Engineer: A lone tryptophan stands out in this site, on a helix near the C-terminal end of a PAS domain-containing protein from Gammaproteobacteria. The target sequence is: MRLEVFCEDRLGLTRELLDLLVLRGIDLRGIDIDPIGRIYLNFAELEFARFSSLMAEIRRIAGVTDVRTVPWMPSEREHLALSALLVAMPEPVLSLDTKGRVELANPASCLLFGQSQAKLRNHPVAQLIADFNVQRWLESSPQETHAE
The starting design, a 70-residue minibinder, is: DESERERLLRKLLEIQAKIAAARAKAKAGSDSDEIEELFEEMAEVLYRLGMKPIFLNLPFGNLHIYVNPN

Predicted structure:
């Protein structure tokens, strides 16, 4: 469950919001604050009665102007957009996380490796490409974009 | 910042739509210059979003790798 909290720029509002979640025994999975100052909350699904009560309590916090459900946290939306774009590319493309595991493999890359996207996902890329080291690449100069 | 990131993400979706349209128009071997220009524009946007491309010439084919920093 994901909430977007519309609020005035008021010192202490985030703390009051978190204190409310703790008081209600809600296990927070993630929080994000965008540059405009909107607060995003990710937590486990609640029963409708608990959810309705929580929404009402959030709206009563001084400085909160609105609260609504959203399908994605800001960070998740960015990832989905990048993933959708990379899938559209006709050439073999892999997207990796910072640990060097495959996040996305487009259809052309699946053909290149002879494996389905499901088998490639979360797979360490070093097992697909010998001697590839994502950490070495992350530490390299921006001018060096070709692998060894 | 967040406003510029949102603009860049919208631009990526716009480029994806243009590539799809260009490929739908393209017949075997035609008009690859437009698609190449769109990929160059996409690479610039991905760079500004913090994604650095790696290009590998493998014995069995060419591969693009993008590392998501987030």
């Amino acid at each position: 469950m994901r909430l977007e909290v519309f609020c005035e720029d008021r010192l202490g509002l985030t703390r009051e919001l978190l204190d409310l979640l703790v008081l209600r025994g809600i296990d927070l999975r993630g929080i994000d604050i965008d540059p405009i100052g909107r607060i995003y909350l990710n937590f486990a699904e609640l029963e409708f009665a608990r959810f309705s009560s929580l929404m009402a309590e959030i709206r009563r916090i001084a400085g909160v102007t609105d609260v609504r459900t959203v399908p994605w946290m800001p960070s998740e939306r960015e990832h989905l957009a990048l993933s959708a774009l990379l899938v559209a590319m006709p050439e073999p493309v892999l997207s990796l996380d910072t640990k060097g595991r495959v996040e996305l493999a487009n259809p052309a890359s699946c053909l290149l490796f002879g494996q389905s996207q499901a088998k490639l996902r979360n797979h360490p890329v070093a097992q697909l490409i010998a001697d590839f080291n994502v950490q070495r690449w992350l530490e390299s100069s921006p001018q060096e974009t070709h692998a060894e | 910042d967040e406003s510029e990131r949102e603009r860049l993400l919208r631009k990526l979706l716009e480029i994806q739509a243009k590539i799809a349209a260009a490929r739908a128009k393209a017949k075997a071997g035609s008009d690859s210059d437009e698609i190449e220009e769109l990929f160059e524009e996409m690479a610039e946007v991905l760079y500004r979003l913090g994604m650095k491309p790696i290009f590998l010439n493998l014995p069995f084919g060419n591969l693009h790798i993008y590392v998501n920093p987030n």

Analyst: The structures and outcomes here are computed, so however believable, none is a measurement. The tryptophan is the target's W137, and the binder's K52 and I54 lie against it. The binder's two helices cover the target's L82, L85 and M89, while its second strand pairs with the target's backbone at P92, L94 and L96.

Engineer: What do the binder substitutions L49N and L58I do?

Analyst: The pair scores below the running best, our starting design. L49, in helix 2, grazed the target's L82, and L58, in strand 1, grazed I129. The variant has no reliable pose, so its contacts cannot tell us which substitution matters.

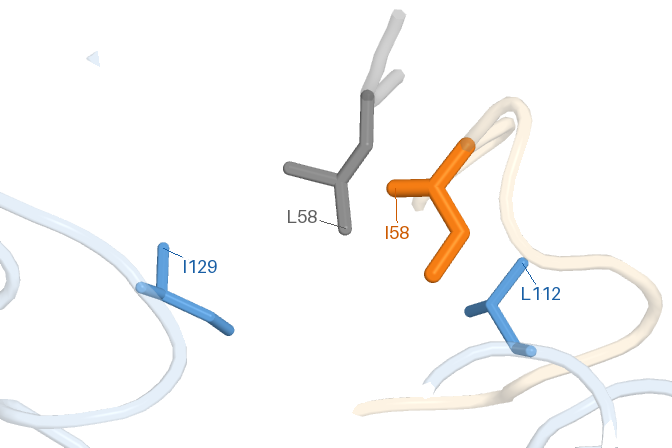
L58I near the target's L112 and I129, overlaid on the earlier pose, with the old side chain gray, the new one orange and target residues blue. Here and below, any dashes link polar atoms that lie close in one sampled model; the text counts only contacts that most of the models share.

Engineer: And F39Y, in helix 2?

Analyst: It is predicted to be neutral. The ring still rests on the target's M89 and P90, and the added hydroxyl hydrogen-bonds to the backbone of A88. That bond may only repay the cost of taking the hydroxyl out of water.

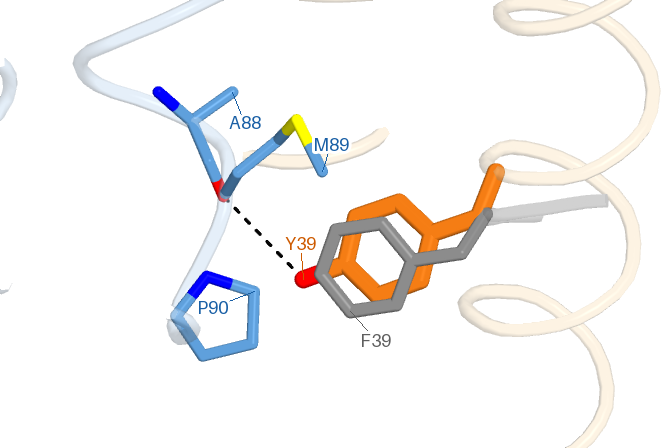
F39Y with the target's A88, M89 and P90.

Engineer: What about reversing a charge with E2K?

Analyst: That scores level with the running best. The glutamate, at the start of helix 1, lay against the target's P35, whereas lysine finds no lasting partner. The original contact seems to contribute little.

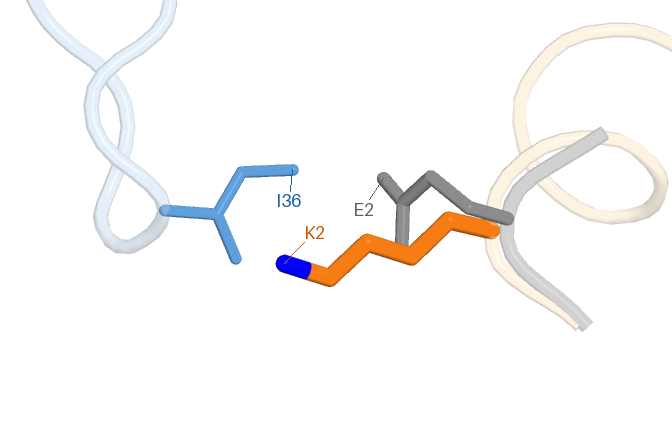
E2K near the target's I36, with the old binder overlaid on the new pose.

Engineer: How do E2D and L9Y fare together?

Analyst: The prediction is neutral. Aspartate keeps the contact with the target's P35. Further along helix 1, L9 touched the target's E78 and L82, but tyrosine holds only E78, so the larger ring brings no evident improvement in fit.

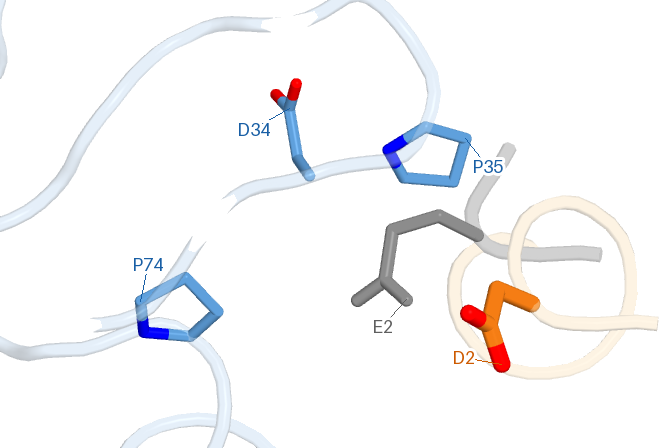
E2D with the target's D34, P35 and P74.

Engineer: What happens with M42H?

Analyst: It scores about the same as the running best. From helix 2, methionine reached the target's L85 and M89. Histidine, more polar and less flexible, keeps only L85, a loss the interface appears to tolerate.

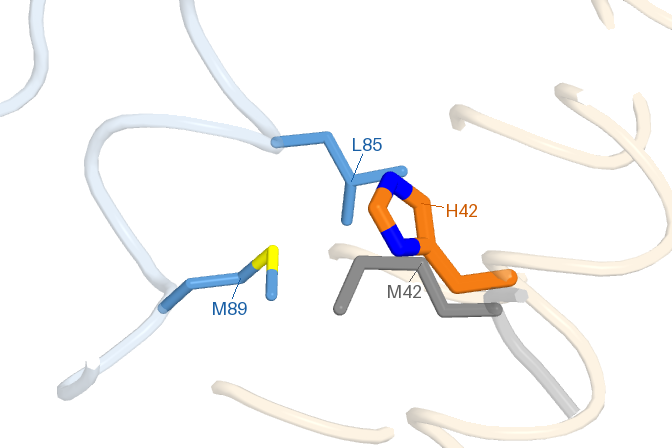
M42H beside the target's L85 and M89.

Engineer: Take L12V with F60E.

Analyst: Together they are predicted to be neutral. In helix 1, the shorter valine trades the target's L85 for A81. In the loop between the binder's strands, F60 covered the target's L112 and F113, while glutamate keeps just L112. The binder's H64 also loses its hydrogen bond to E91. The contacts don't explain why this costs so little.

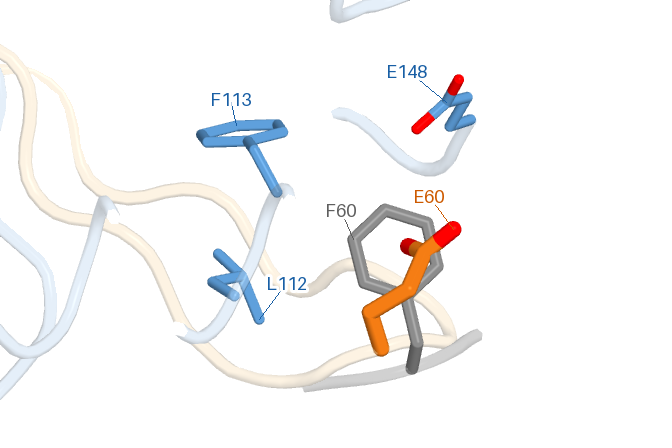
F60E with the target's L112, F113 and E148.

Engineer: What comes of R23Y with P53A?

Analyst: This pair scores above the running best and replaces it. Tyrosine in helix 1 lies on the target's P90, as arginine did, and aromatic rings generally stack well on proline. In strand 1, P53 brushed the target's T145, and alanine brushes W137 and E144 too. Alanine also restores a backbone NH, which may suit a strand. Either substitution could be responsible.

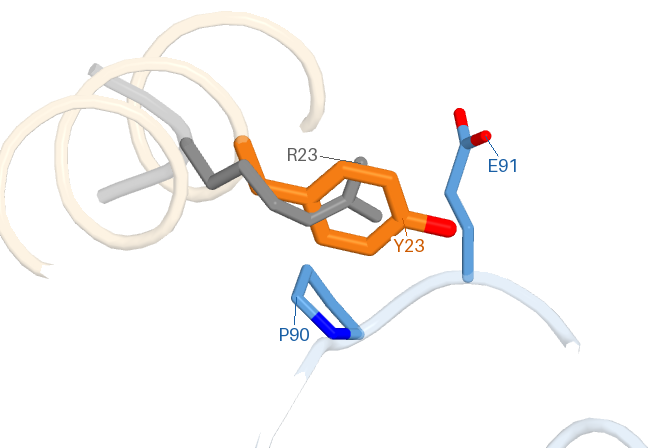
R23Y by the target's P90 and E91, with the old binder overlaid on the new pose.

Engineer: From that design, what does Y66R do?

Analyst: It scores far below the running best. Y66, in strand 2, sat against the target's L86 and V93, with backbone hydrogen bonds to L94 and L96. With arginine, no dependable pose emerges. A charged side chain probably suits this hydrophobic patch poorly, and may unsettle the strand pairing.

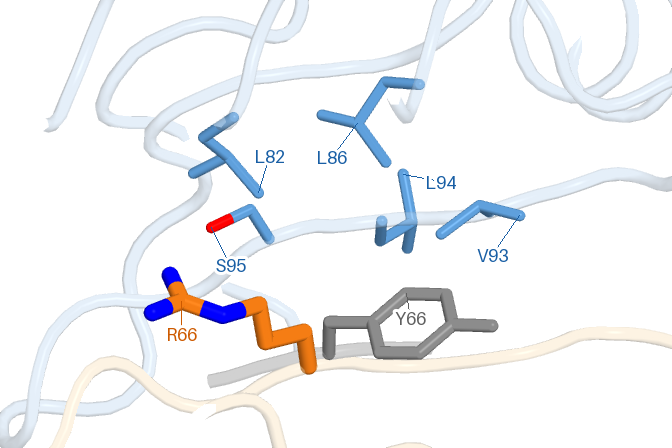
Y66R among the target's L82, L86, V93, L94 and S95.

Engineer: How about I19F and F55Y?

Analyst: The combination is predicted to be deleterious. I19, in helix 1, had no persistent target contact, and phenylalanine only skims the target's L85 and M89. In strand 1, F55 rested on the target's H146, whereas tyrosine lightly touches T145, H146 and A147. This round alone cannot separate their effects.

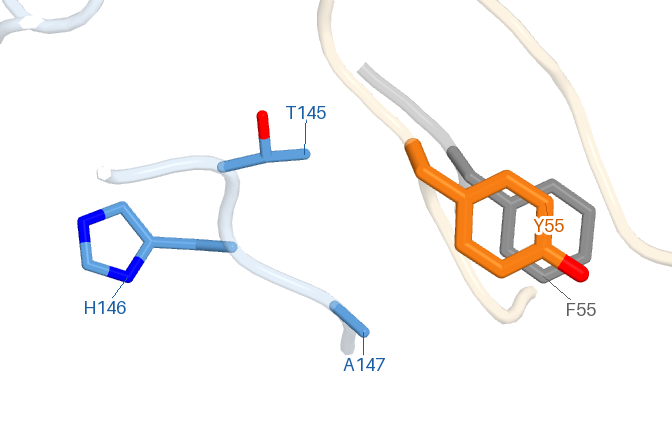
F55Y, from the variant with I19F, beside the target's T145, H146 and A147.

Engineer: Then what about F55Y by itself?

Analyst: Alone, it scores on a par with the running best. Firm contact with the target's H146 again gives way to light touches there and at T145 and A147, now also E91. That points to I19F, alone or in combination, as the previous round's problem. Its ring might crowd the binder's helices.

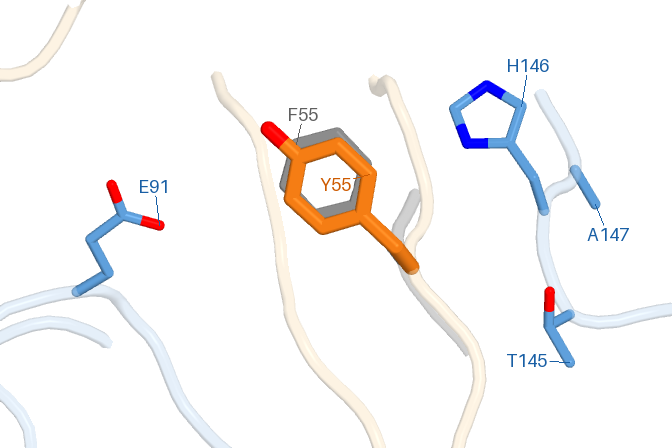
F55Y with the target's E91, T145, H146 and A147.

Engineer: What is the effect of Y47E?

Analyst: It is predicted to be neutral. This helix 2 tyrosine lay on the target's P142, while glutamate only grazes P142 and T145. The ring's contact with that loop looks dispensable.

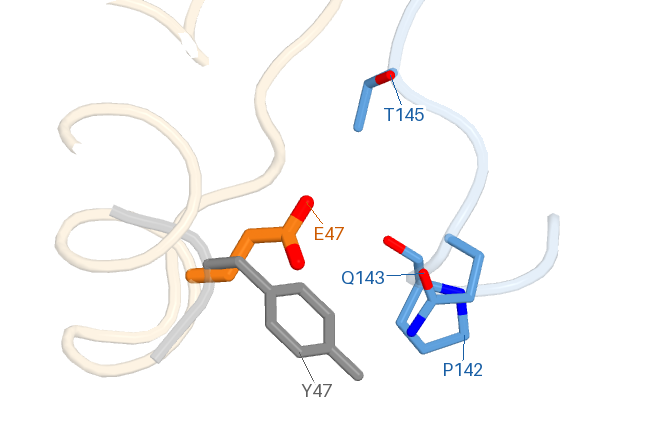
Y47E near the target's P142, Q143 and T145.

Engineer: And L46F, in the same helix?

Analyst: L46F is predicted to be beneficial and joins the running best. Leucine just reached the target's L82, whereas phenylalanine lightly touches L82, L85 and L86. The binder's L9 and Q16 also gain contacts with the target's E78 and L85. The larger nonpolar side chain plausibly fills spare room against these leucines.

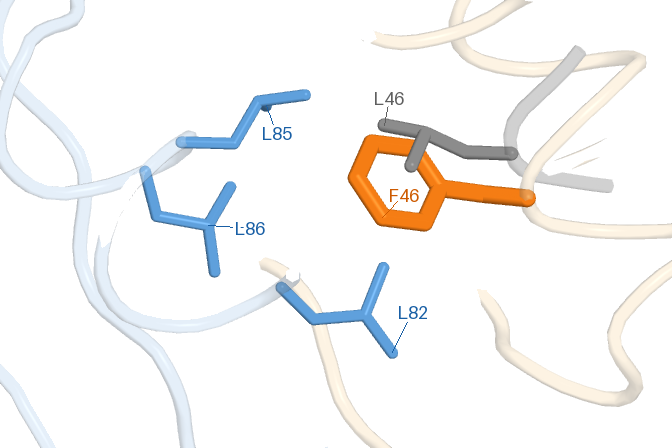
L46F facing the target's L82, L85 and L86.

Engineer: On that background, how do E2W and S32R do?

Analyst: They score above the running best, and both are carried forward. E2 had no stable contact by now, but tryptophan spreads across the target's D32, D34, P74, S75 and E78. Position 32 of the binder, in helix 2, stays clear of the target as either serine or arginine. The broad ring is the likelier cause, since it covers surface that lysine and aspartate did not, though no variant isolates it.

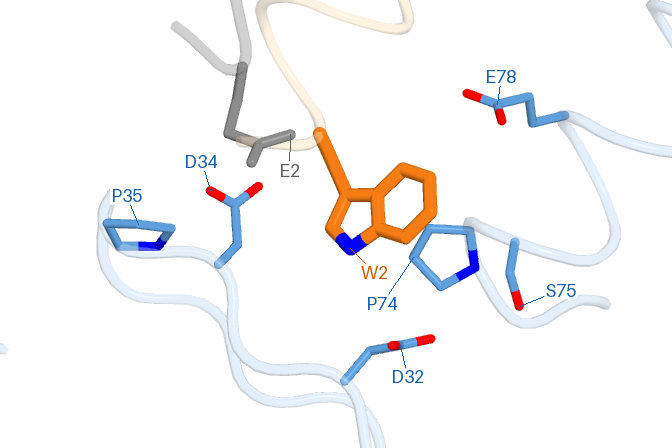
E2W with the target's D32, D34, P35, P74, S75 and E78.

Engineer: What if F39Y returns, with I54H?

Analyst: That variant scores below the running best. Both positions keep their target partners: M89 and E91 for residue 39, and F132 and W137 for residue 54. The binder's K52 rearranges its hydrogen bonds nearby. Since F39Y was neutral in an earlier design, I suspect the polar histidine, which replaces a good strand former against two aromatic rings.

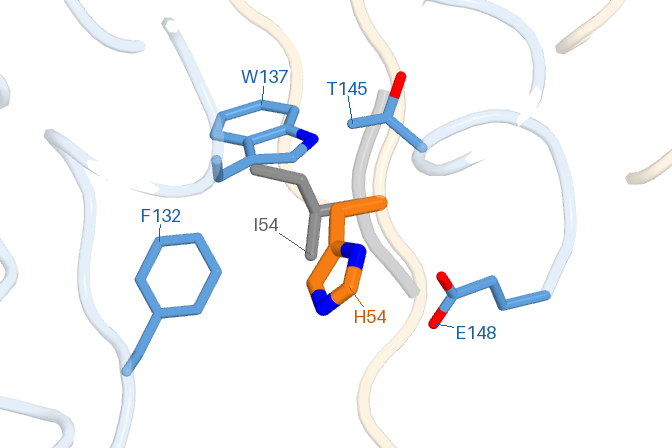
I54H with the target's F132, W137, T145 and E148.

Engineer: In strand 2, what do H64N and I65L do?

Analyst: They are predicted to be strongly deleterious. Asparagine keeps the backbone bonds to the target's P92 and L94 and adds a bond to P92, but trades contact with E91 for V93. I65 sat against the target's L96 and F132, while leucine leaves L96 for L94, I129 and W137, keeping F132. Both newcomers favor strands less, which may matter, but their shares are unknown.

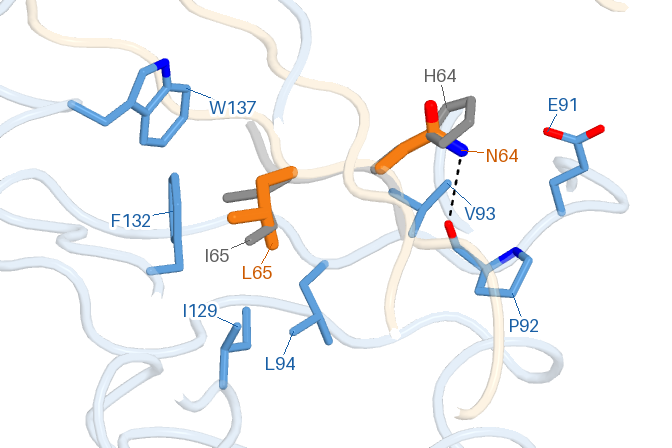
H64N and I65L with the target's E91, P92, V93, L94, I129, F132 and W137.

Engineer: And H64D alone?

Analyst: It falls far below the running best in score. Histidine lay against the target's E91 and paired with P92 and L94. Aspartate loses all that and merely brushes F132 and T145. The pose shifts, with the binder's I54 now pairing with L94. Repulsion from E91 could contribute, as could the poor strand preference aspartate shares with asparagine.

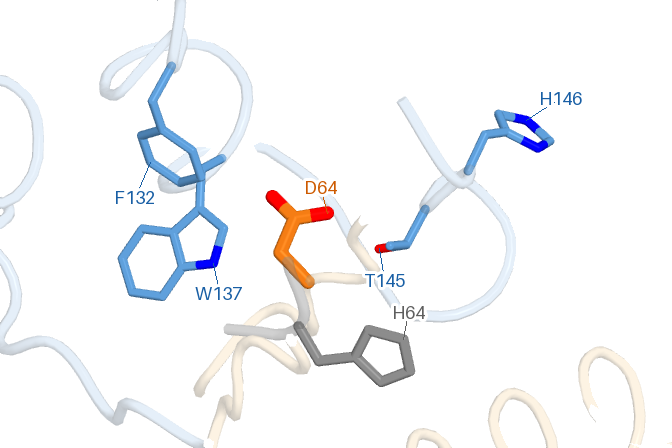
H64D with the target's F132, W137, T145 and H146, the old binder overlaid on the new pose.

Engineer: Where do S3E and E36N land?

Analyst: They score much like the running best. In helix 1, serine skimmed the target's D34 and I36, and glutamate settles against I36. The binder's residue 36, in helix 2, has no regular partner before or after. Its E40 gains a hydrogen bond to the target's T145, but these peripheral changes seem to add little.

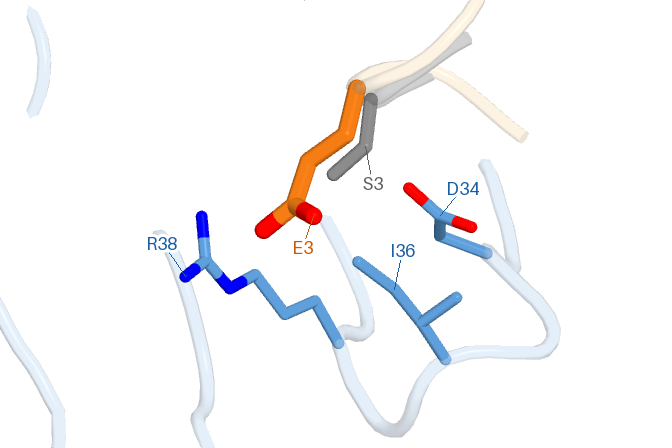
S3E near the target's D34, I36 and R38.

Engineer: What about M51V with I65F?

Analyst: The prediction is strongly deleterious. In the loop before strand 1, methionine grazed the target's L82, and valine grazes E78 as well. Phenylalanine at 65 keeps the target's L96 and F132 and adds L94, V125, I129 and W137. As in the variant with leucine there, touching more residues accompanies a much poorer outcome. Isoleucine's shape may fit best, although position 65 never changes alone.

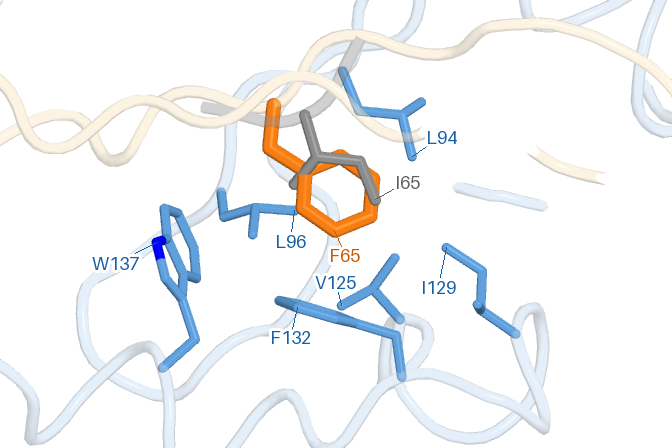
I65F among the target's L94, L96, V125, I129, F132 and W137.

Engineer: Which design comes out best overall?

Analyst: The one carrying E2W, R23Y, S32R, L46F and P53A. It scores far above the start, with a confidently predicted interface. Its sequence is: DWSERERLLRKLLEIQAKIAAAYAKAKAGSDRDEIEELFEEMAEVFYRLGMKAIFLNLPFGNLHIYVNPN

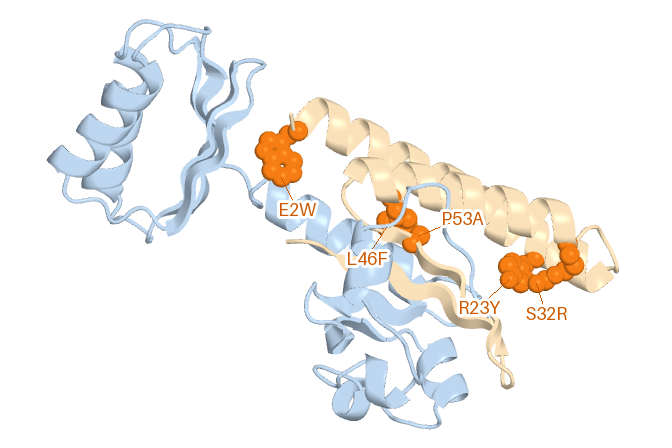
The final complex, with the target pale blue, the binder pale orange and side chains that differ from the start as orange spheres.

Engineer: So what does this target want from a binder?

Analyst: The predictions favor a strand paired with the target's P92, L94 and L96. On that strand, they favor H64 beside the target's E91, I65 against L96 and F132, and aromatic Y66 over L86 and V93. The neighboring strand appears to need a nonpolar residue such as I54 against the target's F132 and W137.

On the binder's helices, they favor phenylalanine at 46, facing the target's leucines. Tryptophan at 2, by the target's P74 and E78, and tyrosine at 23, on P90, also look useful, though each arrives with another substitution. Binder positions 39, 42, 47, 55 and 60 tolerate the replacements tried.

The predictions argue against aspartate at 64 and arginine at 66 and, less directly, against phenylalanine at 19, histidine at 54, and leucine or phenylalanine at 65. Extra contacts are no guarantee of tighter predicted binding, especially along the paired strand.